Client: The target is an Lcl C-terminal domain-containing protein from bacteria, perhaps just one domain of it. Its sequence is: MGSEKSRFLKRDDGTVYDSVTSVTWMANDSFLDLERDVSYSEAEDYVKETNKKKVGGYGDWRIPNIHEASSIFDKEKLNKDSKGGDIFLDSVFPPGAANCTWTSSTRGKEAQIMFYANGCPYWYQKDDKTISHAVRLVRRDN

The starting binder is an 86-residue minibinder, and its sequence is: MEEAIEFIRELIKILREILEELRETLKKIQEAFEEAEKKEEGVDDEILRKIRSEIEKYFLMAYLELYEMKKVLKKELKELEEEEEQ

In silico complex, binder last:
């Protein structure tokens, strides 16, 4: 019975380590950082800027793949998106983020998003802004 | 006042159930597309991708509309419950 080990370790530098997948996330998504939505190409620019700033001391941030993005969905963990809607992410991730993230799963002019209100992936046009979009960046130690 | 509060609670419960059914139905549809993509039986991948994207778009839009309706009802319920406490 000892204490249960926490899955997520929040660091003082704005990063979150996930012990289950062994990747490091930014605590904020692009919406929390930029206060605006991003298209896929704008998400790629955000990656470049985040790496230039060396957030957390890292220069290898990237758009998550669909499996990484899916792995942080947790129906037992209630959180709030930027409009006060329910999303399901551990509270280690600050409230007020977007309700989805772009992923690196792409095909032509489309990319998959992971939607944190229900944990389902959706194919979406990279340049369509009908629905709010953001990205939560990830990286892995060498 | 009590009757209105209980009625709104029932509406929220119904919306929650519909949202879960939408999620489950979408997952079954996505699984069907994934199985069709594994077969080499002449189904055009470009056609499959287009149909899947359109279906997913409508499911997302429907989900978001009901999700927003539920959020509005929860806000109204909270306000009514606070007035009852006054």
């Amino acid at each position: 019975m000892g204490s249960e080990k926490s899955r997520f370790l929040k660091r003082d530098d704005g990063t979150v380590y996930d012990s289950v997948t062994s990747v490091t996330w930014m605590a904020n998504d692009s919406f929390l950082d930029l206060e605006r939505d991003v298209s896929y190409s704008e998400a790629e620019d955000y990656v470049k800027e985040t790496n230039k700033k060396k957030v957390g001391g890292y220069g290898d941030w990237r758009i998550p793949n669909i499996h990484e993005a899916s792995s942080i969905f947790d129906k037992e963990k209630l959180n709030k998106d930027s409009k006060g809607g329910d999303i399901f992410l551990d509270s280690v991730f600050p409230p007020g983020a977007a309700n989805c993230t772009w992923t690196s799963s792409t095909r032509g002019k489309e990319a998959q998003i992971m939607f944190y209100a229900n944990g389902c992936p959706y194919w979406y046009q990279k340049d369509d802004k009908t629905i709010s979009h953001a990205v939560r960046l990830v990286r892995r130690d060498n | 006042m009590e009757e209105a509060i209980e009625f709104i609670r029932e509406l929220i419960k119904i919306l929650r159930e519909i949202l879960e059914e939408l999620r489950e139905t979408l997952k079954k549809i996505q699984e069907a597309f994934e199985e069709a993509e594994k077969k080499e039986e002449g189904v055009d991948d470009e056609i499959l991708r287009k149909i899947r994207s359109e279906i997913e778009k409508y499911f997302l839009m429907a989900y978001l509309e009901l999700y927003e309706m539920k959020k509005v009802l929860k806000k109204e319920l909270k306000e009514l419950e606070e007035e009852e406490e006054q």

What does the site look like?

Consultant: The two binder helices lie over target strands rich in aromatics. Helix 1 covers target N118, C120, P121 and Y122. Helix 2 runs from target R107 and W123, across F115, Y122 and Y124, to D86. Structures and verdicts here are all computed, none measured, so whether any mutant really binds is unknown.

Client: Start with L26T+K27I on helix 1. Might this mutant be expected to bind the target more poorly?

Consultant: In the starting design, L26 packs against target C120 and Y122, while K27 only grazes C120. The prediction is no; it should bind better, and it becomes the incumbent. T26 keeps Y122 and I27 now covers C120. Plausibly, a greasy side chain suits C120 better than a charged one, though the pair isn't separated.

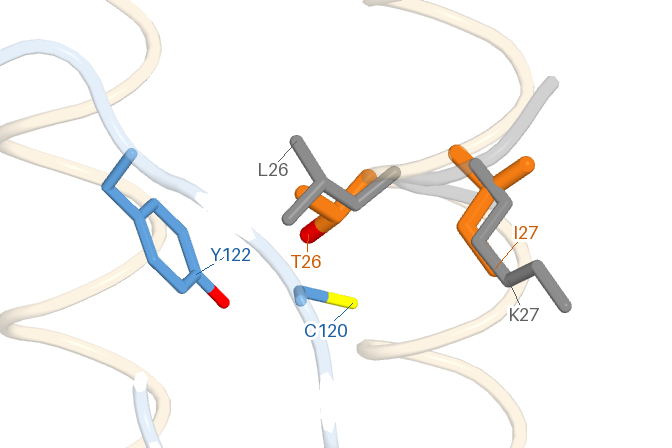
Close-up of L26T and K27I near target C120 and Y122, with the old side chains gray, the new ones orange and the target's residues blue. Here and below, any dashes link polar atoms that lie close in one sampled model; the discussion ignores those that don't recur across predictions.

Client: Next, R52L+E56Y on helix 2. Could it cost the binder some of its grip on the target?

Consultant: R52 lies against target W123. E56 packs on Y122, and its side chain hydrogen-bonds to the backbone of W123. Yes, the predicted grip loosens badly, so the incumbent stays. The model can't place this mutant reliably, leaving no new contacts to read. Tyrosine lacks the acid's negative charge, which may matter beside W123.

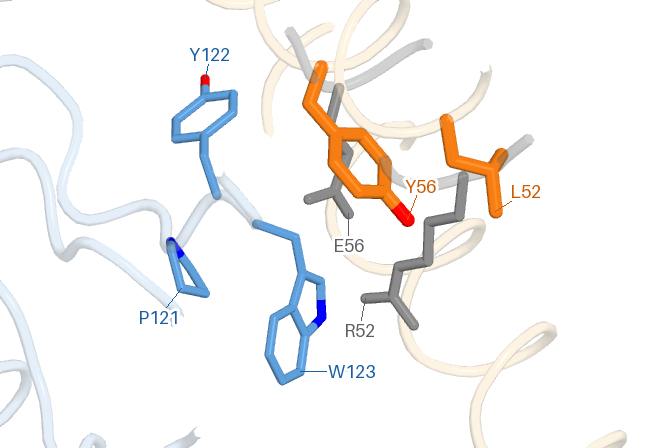
Close-up of R52L and E56Y near target P121, Y122 and W123.

Client: T26W+R52F: gain, loss or no change?

Consultant: T26 touches target Y122, and R52 touches W123. A large loss is predicted, and the incumbent is kept. W26 reaches F115 and Y122, but F52 finds no lasting contact and R49 no longer packs on target R107. The tryptophan may simply be too bulky for position 26.

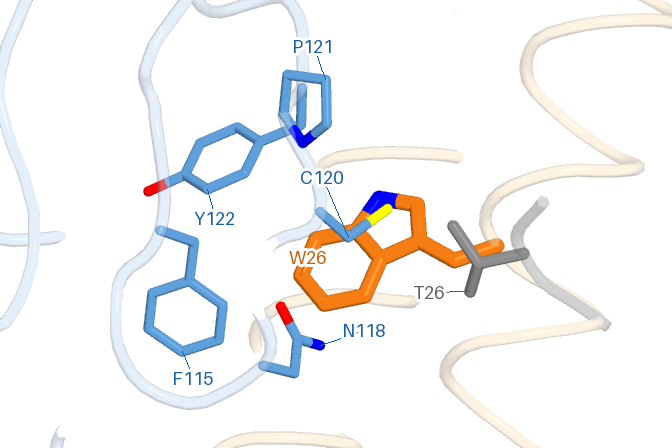
Close-up of T26W near target F115, N118, C120, P121 and Y122.

Client: Might the S53H+L60W mutant be expected to bind more poorly?

Consultant: S53 hydrogen-bonds to target E110, and L60 sits mid-helix over F115, Y122 and I131. Yes, far poorer binding is expected, and this mutant is dropped. Its predicted pose is too uncertain to show new contacts. Both substitutions add bulk, a possible cause, but neither is tested alone.

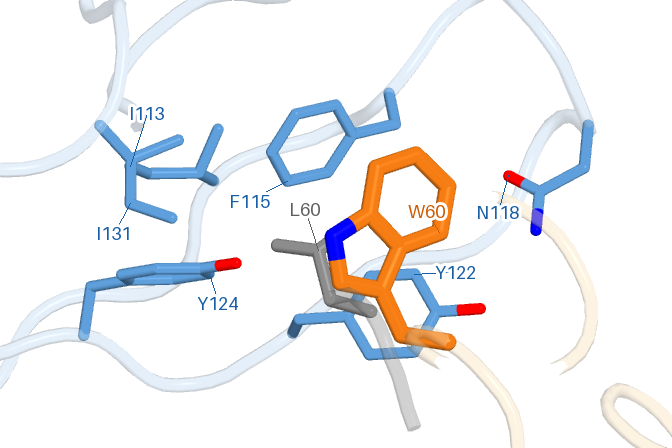
Close-up of L60W near target I113, F115, N118, Y122, Y124 and I131.

Client: Could I27Y+E56V cost the binder some of its grip?

Consultant: I27 covers target C120; E56 still packs on Y122 and bonds to the W123 backbone. Yes, the grip is predicted to loosen severely, and the incumbent stands. Again the interface isn't confidently modelled. Valine can't make E56's side-chain hydrogen bond, a likely part of the problem, though I27Y may share the blame.

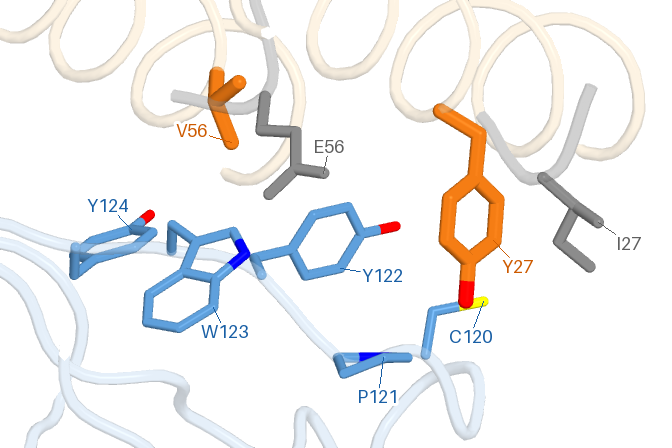
Close-up of I27Y and E56V near target C120, P121, Y122, W123 and Y124.

Client: Gain, loss or no change from E56D+Y63W?

Consultant: E56 has the contacts just described, and Y63 packs on target F115 and N118. No real change is predicted, so the incumbent isn't replaced. D56 keeps both of E56's contacts, and W63 adds A117 to Y63's. Each substitution preserves the character of the side chain, acidic or aromatic, which probably explains the tie.

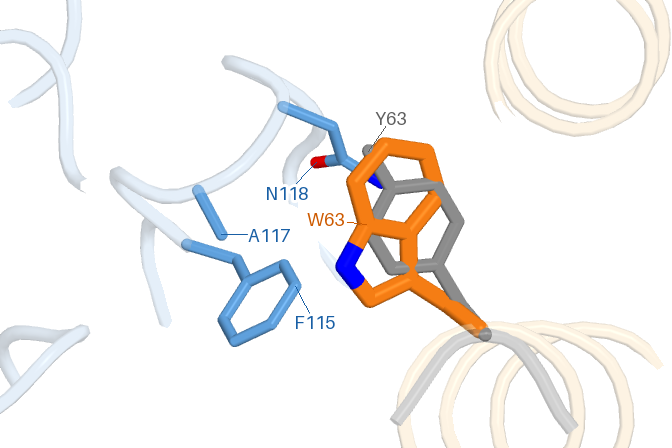
Close-up of Y63W near target F115, A117 and N118.

Client: Might K57A+Y63E be expected to bind more poorly?

Consultant: K57 packs on target Y124 and forms a salt bridge with D128; Y63 lies on F115 and N118. Yes, much poorer binding is expected, and the incumbent holds. A57 touches nothing steadily, and E63 keeps N118 but loses F115. A charged side chain is probably a poor partner for that phenylalanine, though the loss of K57 could contribute.

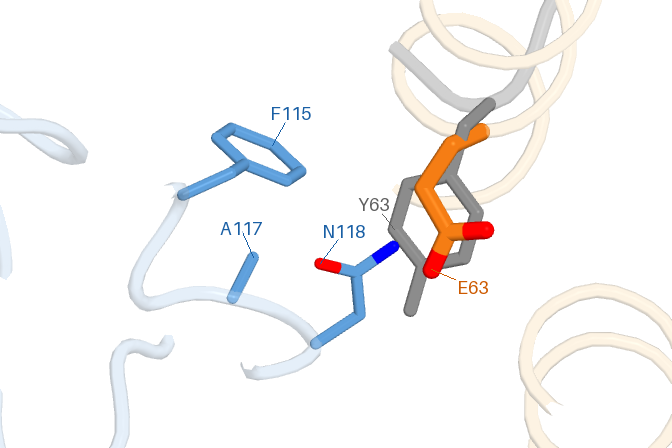
Close-up of Y63E near target F115, A117 and N118.

Client: Could T26Y+Y63F cost the binder some of its grip?

Consultant: T26 touches target Y122, and Y63 packs on F115 and N118. Yes, the predicted grip loosens greatly, and the mutant isn't carried forward. Yet Y26 gains C120 and a hydrogen bond to the P121 backbone, and F63 adds A117. The listed contacts don't explain the drop; bulk at position 26 is one suspect.

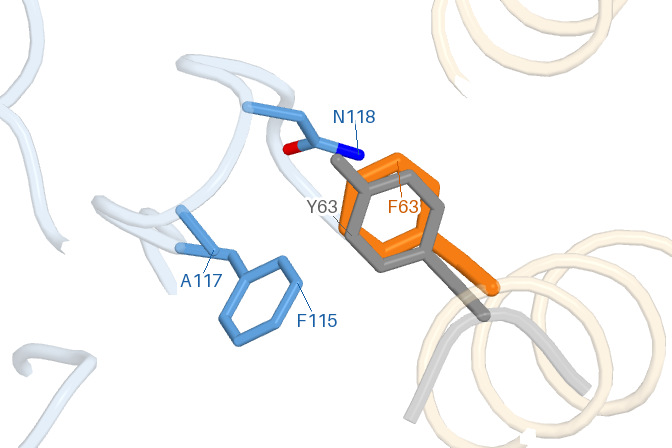
Close-up of Y63F near target F115, A117 and N118.

Client: R23H+M61S: gain, loss or no change?

Consultant: R23, on helix 1, packs on target N118 and hydrogen-bonds to its backbone. M61, on helix 2, packs on T130. A heavy loss is predicted, with no change of incumbent. No trustworthy pose emerges. Histidine is shorter than arginine and may not reach N118 as well, but M61S clouds the reading.

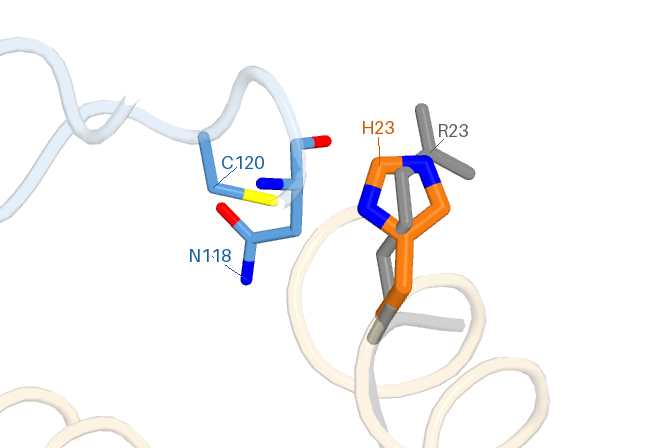
Close-up of R23H near target N118 and C120.

Client: Might L60H+Y63F be expected to bind more poorly?

Consultant: L60 packs on target F115, Y122 and I131, and Y63 on F115 and N118. No; this mutant should bind better, and it takes over as incumbent. H60 holds F115 and Y122, gives up I131, and both packs on and hydrogen-bonds to Y124. F63 adds A117. The likeliest help is H60's polar ring, which can bond to a tyrosine where leucine can't.

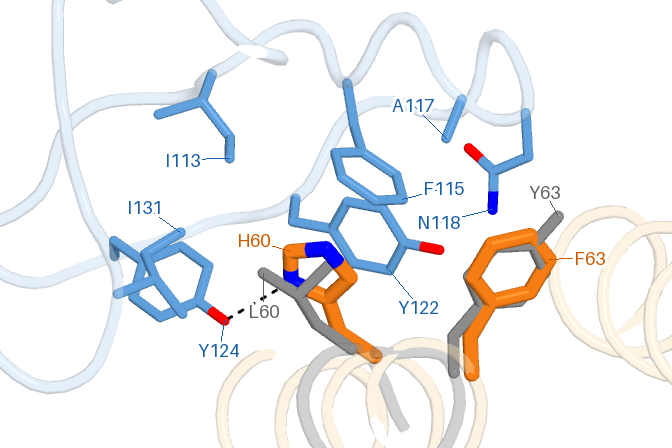
Close-up of L60H and Y63F near target I113, F115, A117, N118, Y122, Y124 and I131.

Client: Could R23A+E56I+Y67F cost the binder some of its grip?

Consultant: R23 bonds to the N118 backbone, though near the like charge of target K75. E56 holds Y122 and W123. Y67, further along helix 2, packs on G85, D86 and A117 and hydrogen-bonds to D81 and the D86 backbone. Yes, the grip is predicted to loosen drastically, so the incumbent remains. The new pose is unclear. All three substitutions remove side-chain hydrogen bonding, a reasonable explanation that can't be divided among them.

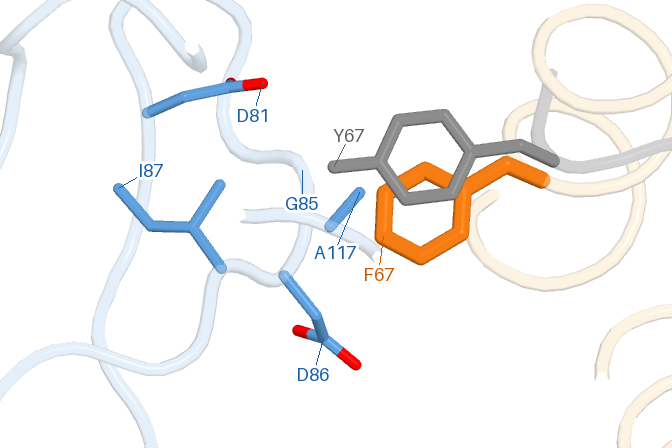
Close-up of Y67F near target D81, G85, D86, I87 and A117.

Client: Gain, loss or no change from E56P+Y67A?

Consultant: The same E56 and Y67 contacts are at stake. A loss is predicted, though not among the most severe, and the incumbent stays. P56 hardly meets Y122, A67 has no steady contact, and R49 loses its contacts with target R107. Proline tends to disrupt helices, which may be why the damage spreads, but Y67A removes contacts too.

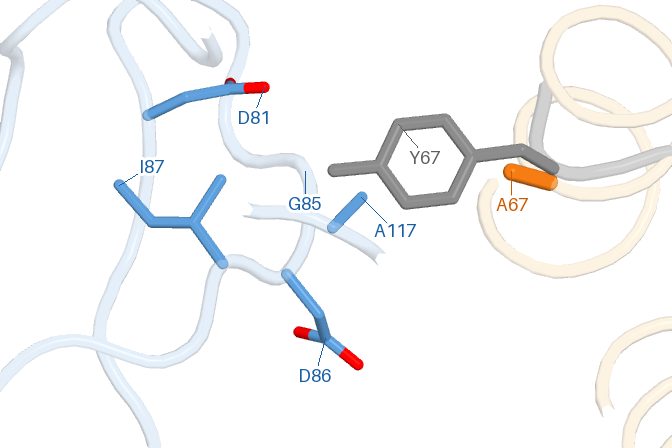
Close-up of Y67A near target D81, G85, D86, I87 and A117.

Client: Might T26W+H60F+Y67H be expected to bind more poorly?

Consultant: T26 now packs on target C120 and Y122, H60 on F115, Y122 and Y124 with its bond to Y124, and Y67 around D86. Yes, far poorer binding is expected, and the incumbent is retained. The model offers no dependable contacts. Phenylalanine can't replace H60's hydrogen bond, one probable cost among three substitutions.

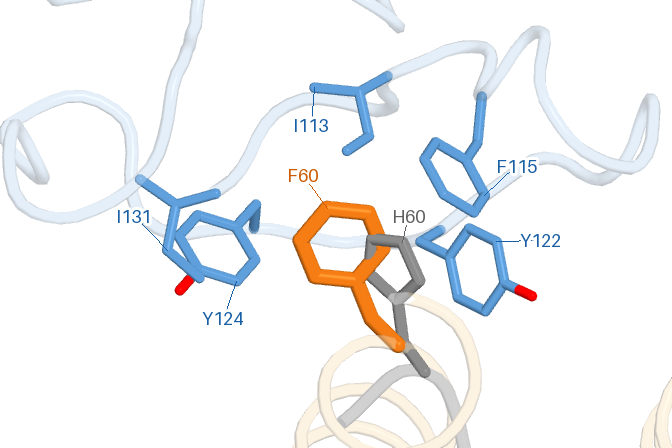
Close-up of H60F near target I113, F115, Y122, Y124 and I131.

Client: Could R52E+K57Q cost the binder some of its grip?

Consultant: R52 packs on target W123, while K57 now only brushes D128. No, the predicted grip tightens, and this mutant becomes the incumbent. E52 forms a salt bridge with R107. Q57 packs on Y124 and hydrogen-bonds to the W123 backbone. Opposite charges facing each other at R107 probably help, with Q57's share unresolved.

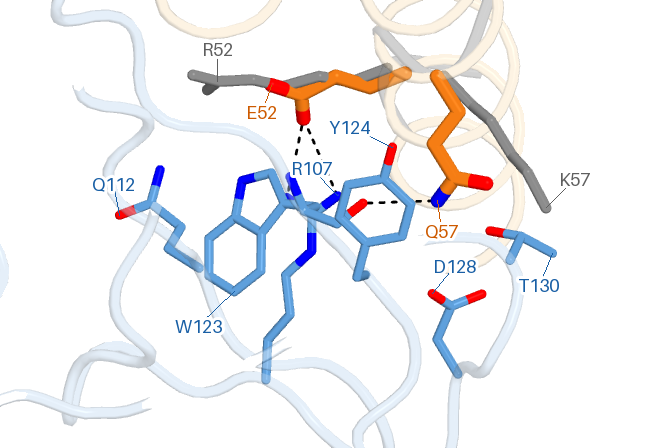
Close-up of R52E and K57Q near target R107, Q112, W123, Y124, D128 and T130.

Client: T26W+Q30V+R49Y: gain, loss or no change?

Consultant: T26 packs on C120 and Y122. Q30 packs on P121 and hydrogen-bonds to its backbone. R49 packs on R107 despite the like charge, and its own backbone bonds to that residue. A large loss is predicted; the incumbent survives. W26 keeps its contacts and gains a bond to the P121 backbone, but V30 and Y49 lose their hydrogen bonds, and Q57 loses its contacts. Valine's inability to hydrogen-bond through its side chain is one likely factor.

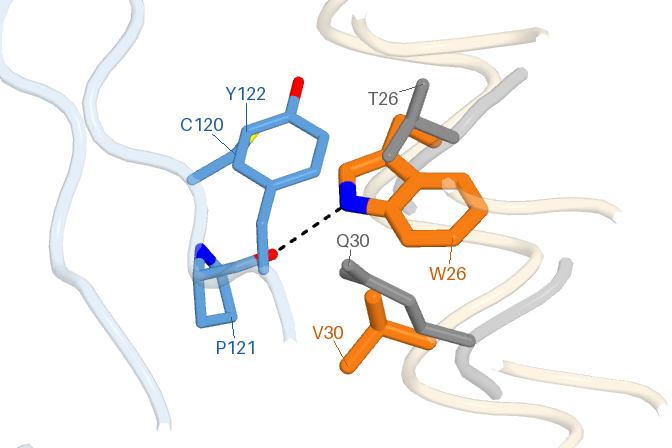
Close-up of T26W and Q30V near target C120, P121 and Y122.

Client: Might R23N+R49E be expected to bind more poorly?

Consultant: R23 packs on and bonds to target N118, and R49 meets R107 as before. Yes, poorer binding is expected, so the incumbent stays. N23 still bonds to N118 and adds C120, while E49 keeps its packing and backbone bond. T26 loses C120, but the contacts don't really account for the result.

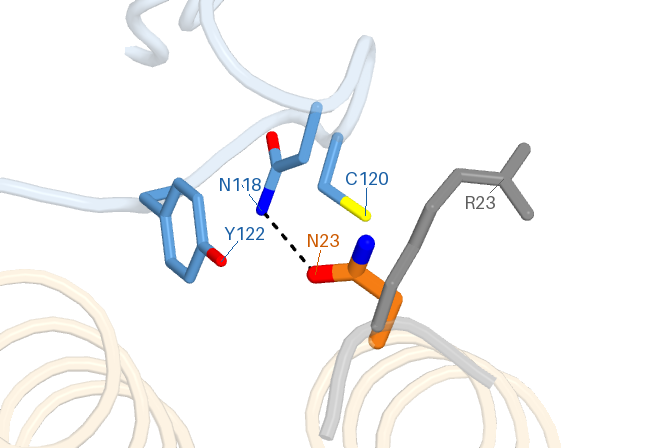
Close-up of R23N near target N118, C120 and Y122.

Client: Could E56D+F59L+K71T cost the binder some of its grip?

Consultant: E56 holds Y122 and the W123 backbone, F59 has no steady target contact, and K71 packs on G84 and bonds to the K83 backbone. No, the grip is predicted to tighten, and this mutant is the new incumbent. D56 keeps E56's contacts, L59 just meets Y122, and T71 packs on G85. Elsewhere, K70 gains a salt bridge with D86, but Q57 loses its bond to W123. That attraction may help; no single substitution can be credited.

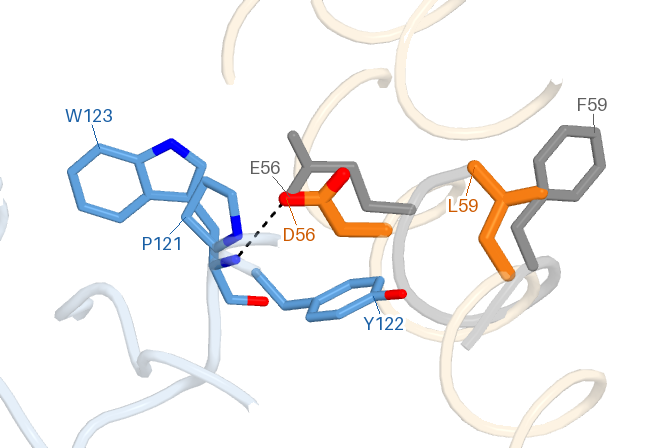
Close-up of E56D and F59L near target P121, Y122 and W123.

Client: Gain, loss or no change from L64I+K74D?

Consultant: L64 packs on target F115 and I131. K74 pairs with D86 but sits near the like charge of K80. No meaningful change is predicted, and the incumbent stays. I64 makes only light contact, and D74 faces D86 with the same charge. K70's remaining salt bridge with D86 may cushion the swap.

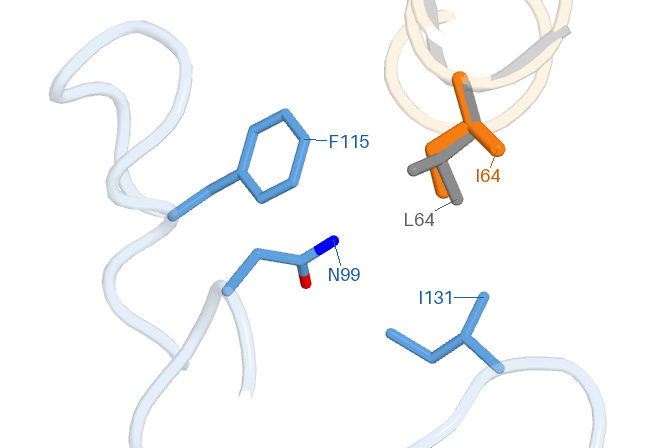
Close-up of L64I near target N99, F115 and I131.

Client: Might E2S+E3P be expected to bind more poorly?

Consultant: E2 and E3, at the start of helix 1, have no steady target contact. No; binding should be similar, and the incumbent is unchanged. S2 and P3 don't touch the target either, which fits the result.

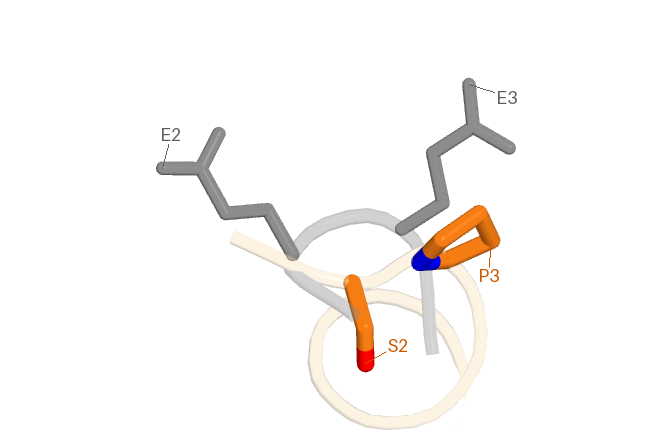
Close-up of E2S and E3P, with no target residue close enough to be drawn.

Client: Which mutant ends as the overall best?

Consultant: The E56D+F59L+K71T mutant, built on the three earlier improvements, is predicted to bind far better than the starting design. Its sequence is: MEEAIEFIRELIKILREILEELRETTIKIQEAFEEAEKKEEGVDDEILRKIESEIDQYLHMAFLELYEMKTVLKKELKELEEEEEQ

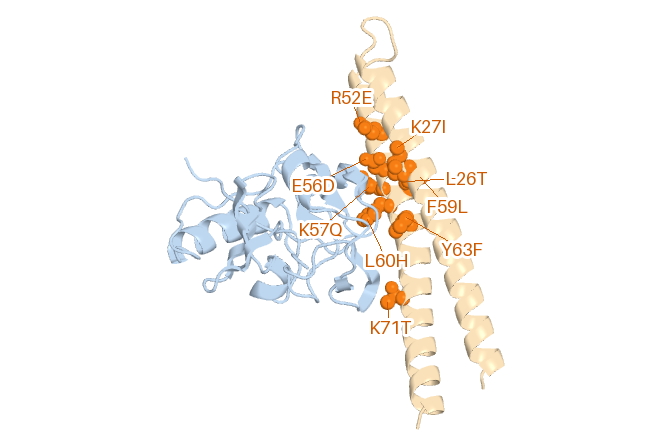
The whole final complex, with the target pale blue, the binder pale orange and the side chains that differ from the start as orange spheres.

Client: So what does this target want from a binder?

Consultant: The predictions favor a small residue at 26 and a greasy one at 27, over C120 and Y122. Every mutant with tryptophan or tyrosine at 26 fares much worse, though always alongside other substitutions. R23 and Q30 serve N118 and P121; all three replacements of R23 sit in weaker mutants.

On helix 2, they favor an acid at 52 facing R107 and an acid at 56 beside W123. Aspartate and glutamate both work at 56, while tyrosine, valine, isoleucine and proline all appear in losing mutants. Histidine at 60 suits the aromatic patch and Y124, and an aromatic at 63 suits F115. Y67 is best left intact, with its ring and hydrogen bonds near D81 and D86, and lysine at 70 or 74 can pair with D86.

What to avoid is bulk at 26, greasy side chains at 56, charge at 63 and proline within helix 2. Because substitutions came in groups, these are leanings, not isolated effects.